# Minibinder mutations against sulfurtransferase TusE

The target is the sulfurtransferase TusE from Desulfosarcina ovata.

Target sequence: MVLSINSSGPKRIVKRIDGRDIVFDRDGYLLDPLMWSEAVALFLAREAGLETLSEAHWRVLRFVRSYYLEEGKEPINHRIKLGTGMSIQEIQALFPDGMARGVKRLAGLPKPKGCGG

Starting binder: DEKDTFTAGGKTLSVPSKNVDEVLVEDENKNYYLIYEVKGLSPENKKKLLEIVKEAKGLAEIVSEGKNSLRIRFPAVDKKKASLKNASITFVQ

Every structure and binding effect described here is a computed prediction, and none has been measured.

## Strand 3 and the target's S7–V14 segment

Step 1 makes D21N in binder strand 3, where the aspartate forms a salt bridge with target R12. The mutation is predicted to impair binding, so the starting design remains the template, the best design so far on which each step builds. N21 only grazes target K11 and R12, and binder E26 loses its backbone hydrogen bond to target R16. Asparagine has nearly the shape of aspartate, which points to the missing charge as the likely cause.

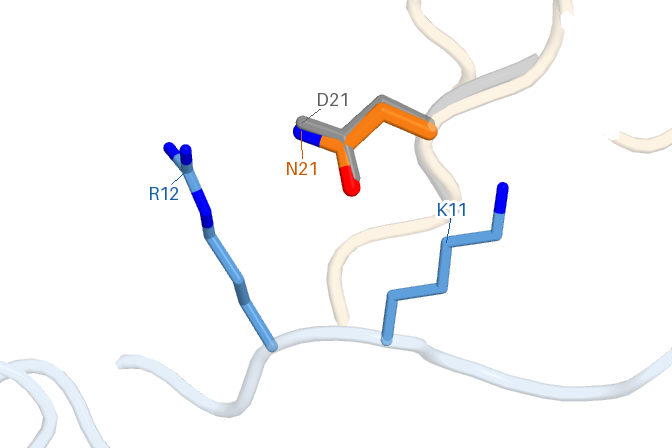
D21N beside target K11 and R12, with the old side chain in gray, the new one in orange and target residues in blue. Here and below, any dashes link polar atoms that lie close in one sampled model; only those that persist from model to model count as bonds in the text.

Step 2 is E22T. Binder E22 hydrogen-bonds to target S7 and the backbone of G9, lies against G9 and P10, and pairs its backbone with K11. The variant scores level with the template and is not kept. Threonine holds the packing and backbone pairing but loses the bonds to S7 and G9, presumably for lack of reach. A new contact between binder L34 and target P10 may compensate.

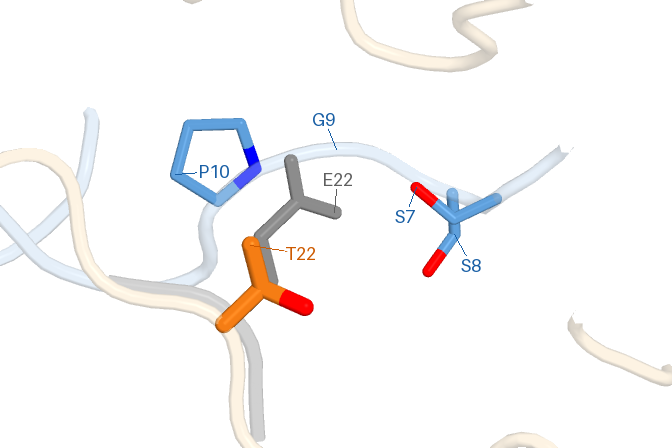
E22T with target S7, S8, G9 and P10.

In step 3, L24F replaces a strand 3 leucine that rests on target P10 and makes backbone hydrogen bonds with R12 and V14. The result is a large predicted loss, and the mutation is dropped. The complex can no longer be modelled reliably, so there are no new contacts to interpret. One possibility is that the rigid ring does not fit the leucine's space and disrupts the strand pairing.

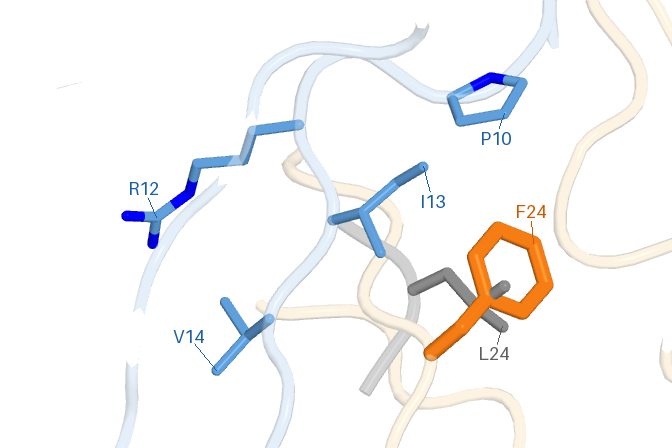
L24F with target P10, R12, I13 and V14.

## Around the target's N-terminal strand

Step 4 puts V92F into binder strand 7, at a position with no consistent contact with the target. Predicted binding is essentially unchanged, and V92 stays. The phenylalanine reaches target V2, and binder Y36 gains a hydrogen bond to target S7, while the backbone bond from binder E26 to target R16 is lost. Extra hydrophobic contact at this edge seems to add little.

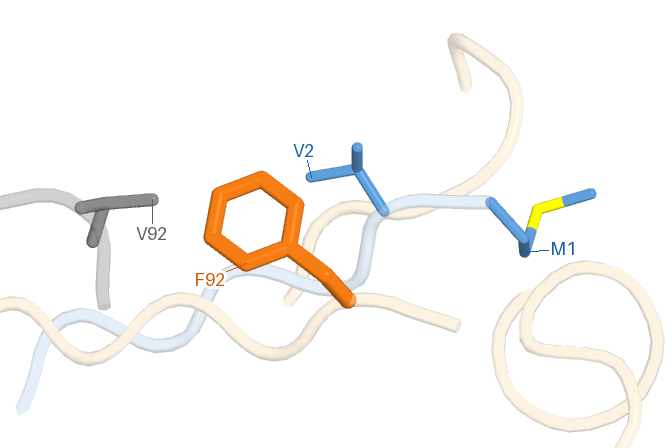
V92F near target M1 and V2, with the old binder superposed on the new pose.

Step 5, K3P, changes a lysine in binder strand 1 that only brushes target N6. It scores about the same as the template and is set aside. Proline is just as marginal a contact, although binder T5 and S88 gain hydrogen bonds to N6. Proline has no backbone NH to donate, which is probably tolerable this close to the start of the strand.

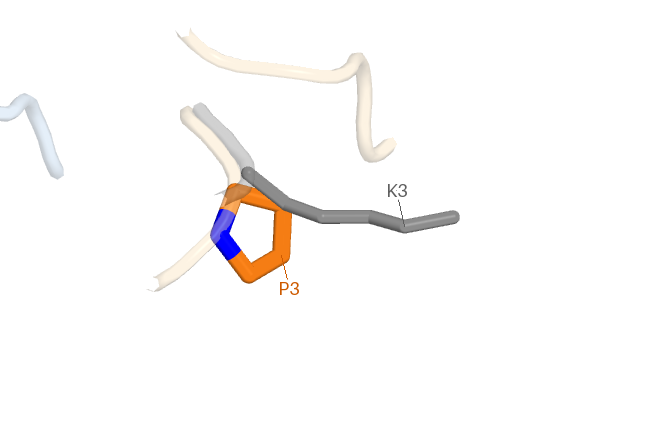
K3P, with no target residue near enough to be drawn.

A8I, in step 6, enlarges a strand 1 alanine that sits against target L3. The mutation is computed to be neutral and is not carried forward. Isoleucine touches both L3 and M1 of the target, but binder L59 loses its own contact with M1. The added bulk may simply trade one hydrophobic contact for another.

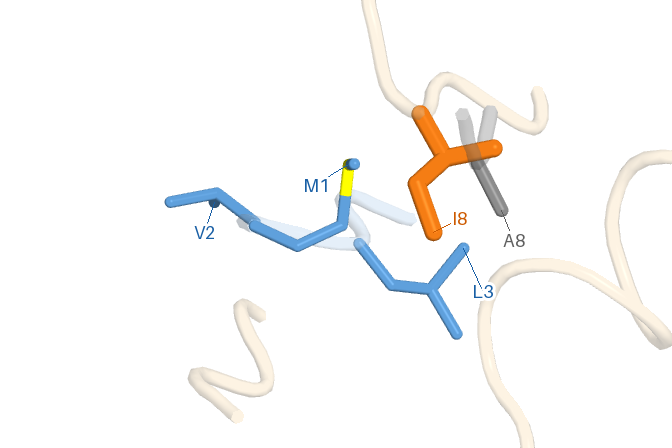
A8I with target M1, V2 and L3.

Step 7 makes E55D in binder helix 1, where the glutamate has only a glancing contact with target M1. There is no appreciable predicted effect, and the template stands. Aspartate keeps the charge and the same faint contact, so side-chain length appears unimportant here.

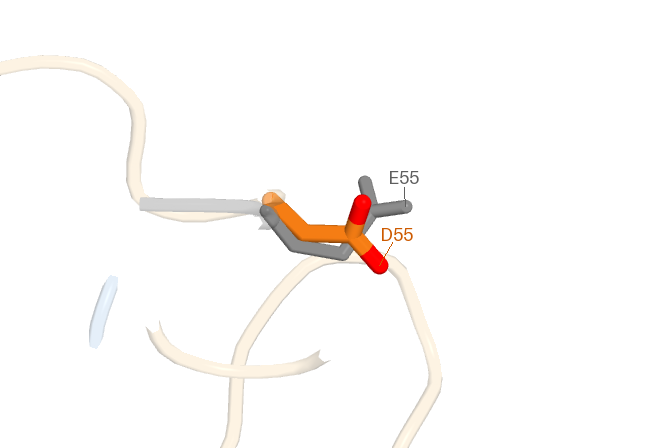
E55D, which has no target residue within drawing range.

Step 8 is S88E in binder strand 7, where the serine lightly touches target I5 and N6. This is a predicted gain, and the variant becomes the template. Glutamate also touches the target only lightly, now at S4 as well as I5 and N6, and forms no new hydrogen bond or salt bridge. Its longer side chain may suit this polar stretch, but the contacts do not explain the gain.

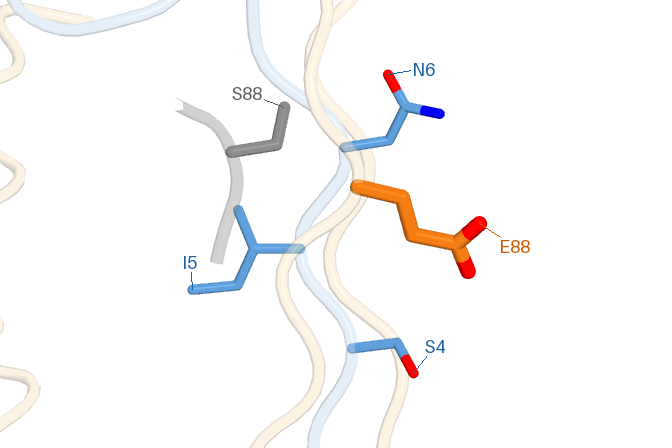
S88E next to target S4, I5 and N6, with the old binder overlaid on the new pose.

In step 9, D4I replaces a strand 1 aspartate that lies against target S7. The variant scores below the S88E template and is discarded. Isoleucine keeps the S7 contact, but backbone hydrogen bonds disappear elsewhere: binder E22 to target K11, binder E26 to target R16, and binder N86 to target S7. A branched hydrophobic group beside this polar site may shift the way the strands meet.

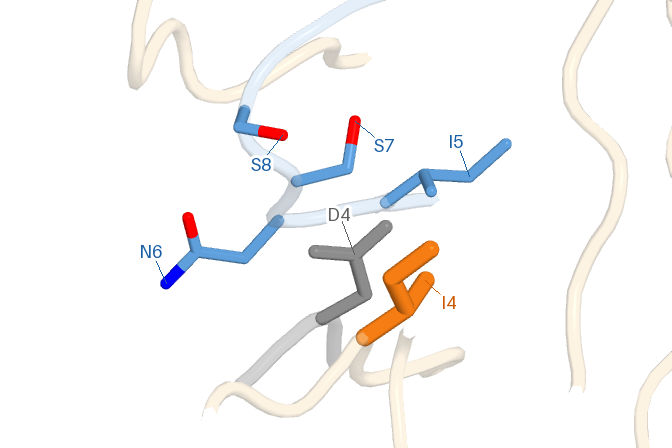
D4I with target I5, N6, S7 and S8.

## Side chains facing target I5, K15 and L3

Step 10 makes Y36H in binder strand 4, where the tyrosine presses against target I5. The mutation is predicted to improve binding and joins S88E in the template. Histidine makes only light contact with target I5 and S7. Meanwhile binder N86 gains a backbone hydrogen bond with target S8 and binder T90 bonds to target S4, although binder E26 loses its backbone bond to target R16. The smaller ring plausibly lets strand 7 settle more closely along the target.

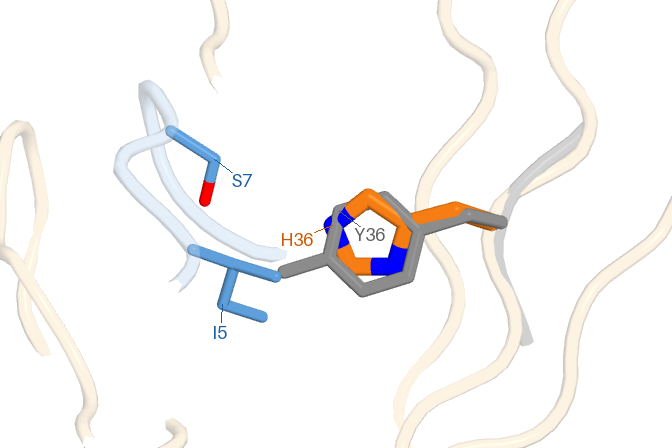
Y36H with target I5 and S7.

Step 11 is E26W in strand 3. Binder E26 pairs its backbone with target V14, lies along K15, and sits near the similarly charged E47. The substitution is computed to be strongly unfavorable and is not kept. Tryptophan retains the V14 and K15 contacts, restores the backbone bond to R16 and removes the acid near E47. However, binder V23 loses contact with target V14, and binder E22 loses its bond to target G9. The bulky ring may displace the rest of strand 3, and the glutamate's charge may have been useful beside K15.

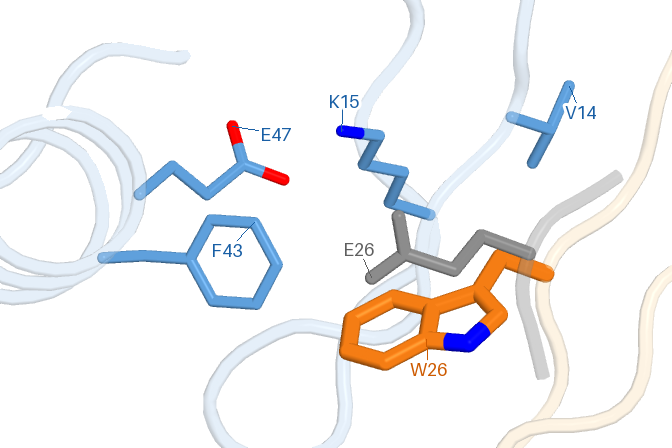
E26W among target V14, K15, F43 and E47.

F74W, in step 12, alters a phenylalanine in binder strand 6 that contacts target L3 and I5. It is predicted to impair binding, so F74 stays. Tryptophan touches the same residues, and binder H36 now rests against I5. Against that, binder A56 loses target L3, binder V23 loses target V14, and binder E22 loses its bond to target G9. The larger ring probably crowds a hydrophobic patch that phenylalanine already fills.

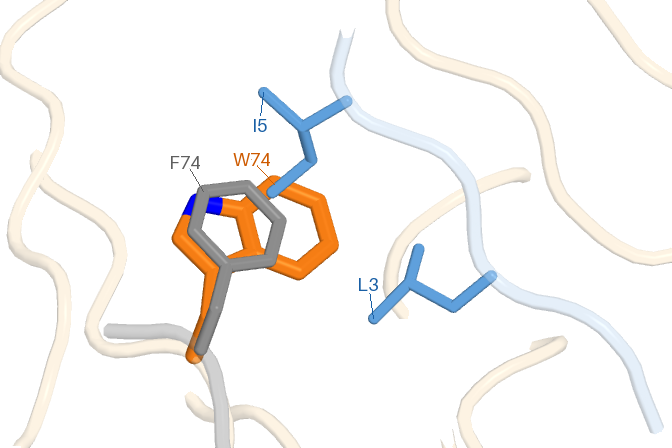
F74W against target L3 and I5.

## Along the target's M1–K11 stretch

Step 13 makes T5S in binder strand 1, where the threonine pairs through its backbone with target N6. The variant scores on a par with the template and is not adopted. Serine keeps the pairing, as expected for a bond that does not involve the side chain. A salt bridge also appears between binder E28 and target R16, without any clear predicted benefit.

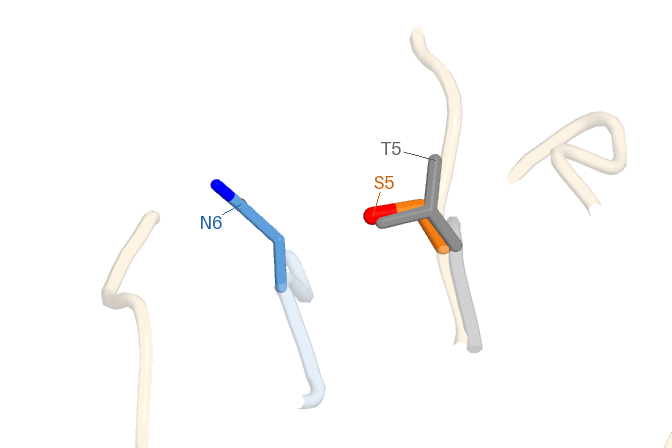
T5S beside target N6.

Step 14 returns to E22T, now on the template carrying S88E and Y36H. Binder E22 still hydrogen-bonds to target S7 and G9, rests against G9 and P10, and pairs with K11. This time the mutation gives a large predicted loss, and it is rejected. Threonine keeps only the P10 contact and K11 pairing, with binder L34 again reaching P10. Strand 7 is also affected, as binder N86 loses its backbone bond to target S7 and binder T90 its bond to target S4. The glutamate may hold the target's loop in a position on which this template depends more than the starting design does. A mutation that is neutral in one background need not be neutral in another.

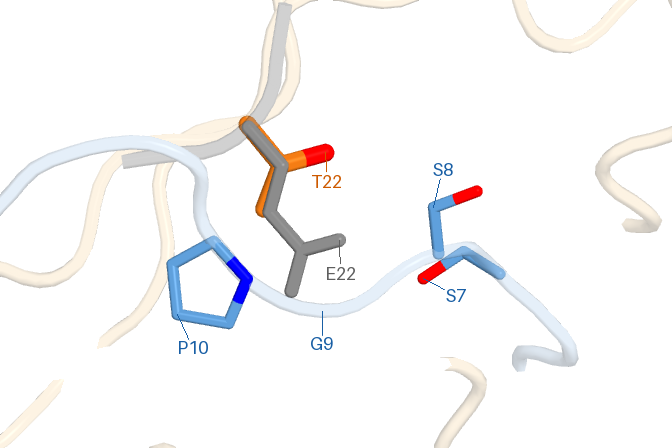
E22T on the S88E and Y36H template, with target S7, S8, G9 and P10.

In step 15, A56G removes a methyl group in binder helix 1 that touches target L3. Predicted binding stays about the same, and the alanine is retained. Glycine gives up L3 and only skims target M1, while binder K57 loses its M1 contact. These contacts seem peripheral, perhaps because other binder residues also cover L3 and M1.

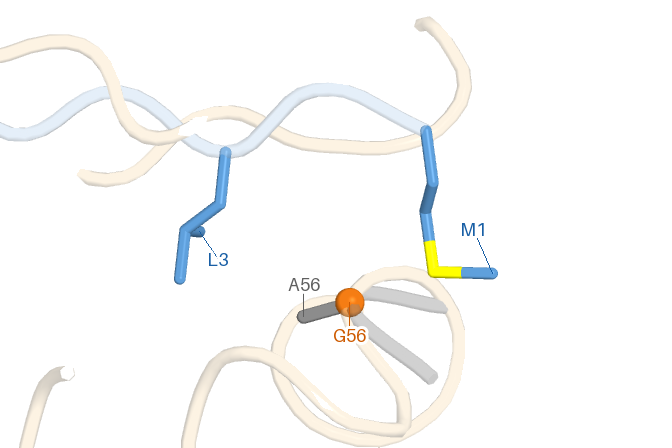
A56G near target M1 and L3.

Step 16 is E2Q, in the binder's N-terminal loop, where the glutamate has no lasting contact with the target. The mutation is computed to be neutral and is left out. Glutamine just reaches target S8, suggesting a position too far out for its charge to matter much.

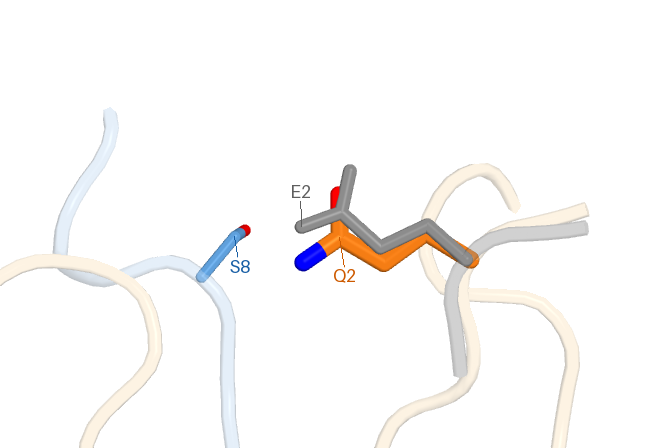
E2Q near target S8.

Step 17 makes T7S in binder strand 1, where the threonine forms a backbone hydrogen bond with target S4. It scores neither clearly above nor below the template, which is unchanged. The new serine keeps that bond, so the threonine's methyl group appears dispensable.

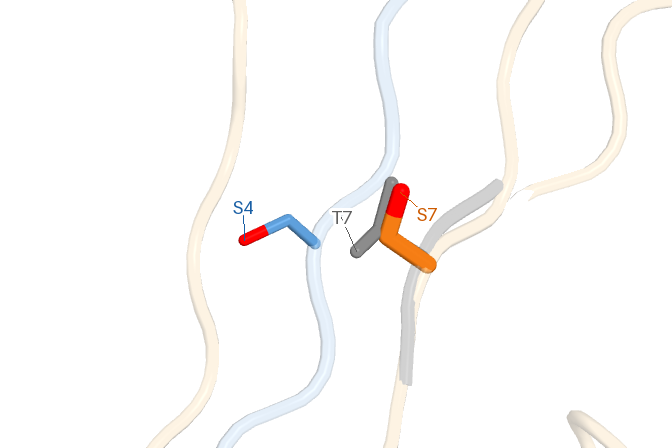
T7S beside target S4.

## The overall interface

The best design is the starting binder with S88E and Y36H. It scores far above the start, and its interface is predicted with confidence.

Final binder: DEKDTFTAGGKTLSVPSKNVDEVLVEDENKNYYLIHEVKGLSPENKKKLLEIVKEAKGLAEIVSEGKNSLRIRFPAVDKKKASLKNAEITFVQ

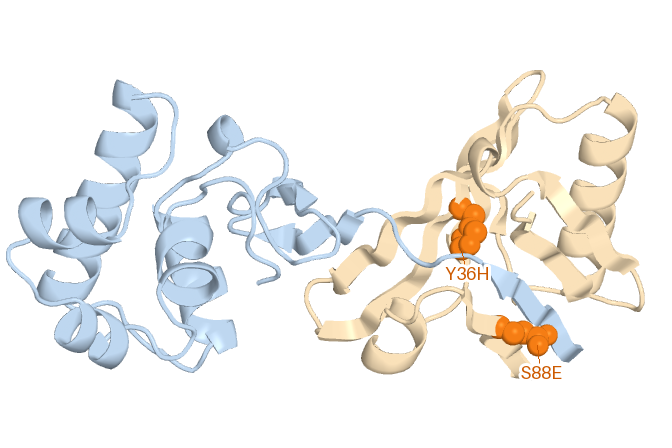
The final complex, with the target in pale blue, the binder in pale orange and the side chains that differ from the start as orange spheres.

The predictions favor a binder that pairs backbone to backbone with the target's N-terminal strands. Binder strands 1 and 7 run along target M1–S8, and strand 3 follows K11–V14. Binder positions 5 and 7 pair through the backbone and accept either threonine or serine.

On strand 3, the preferred residues are an acid at 21 for target R12, a long glutamate at 22 to reach target S7 and G9, and leucine at 24 against target P10 and I13. Binder F6, L59, F74 and F91 supply hydrophobic cover for target L3 and I5. Histidine is favored over tyrosine at 36, and glutamate over serine at 88, where it lies against target N6 in the final model.

The changes to avoid, by these predictions, are large aromatic replacements at binder positions 24, 26 and 74, isoleucine at 4, loss of the charge at 21, and threonine at 22 once S88E and Y36H are present. The substitutions tried at 2, 3, 8, 55, 56 and 92 make little predicted difference.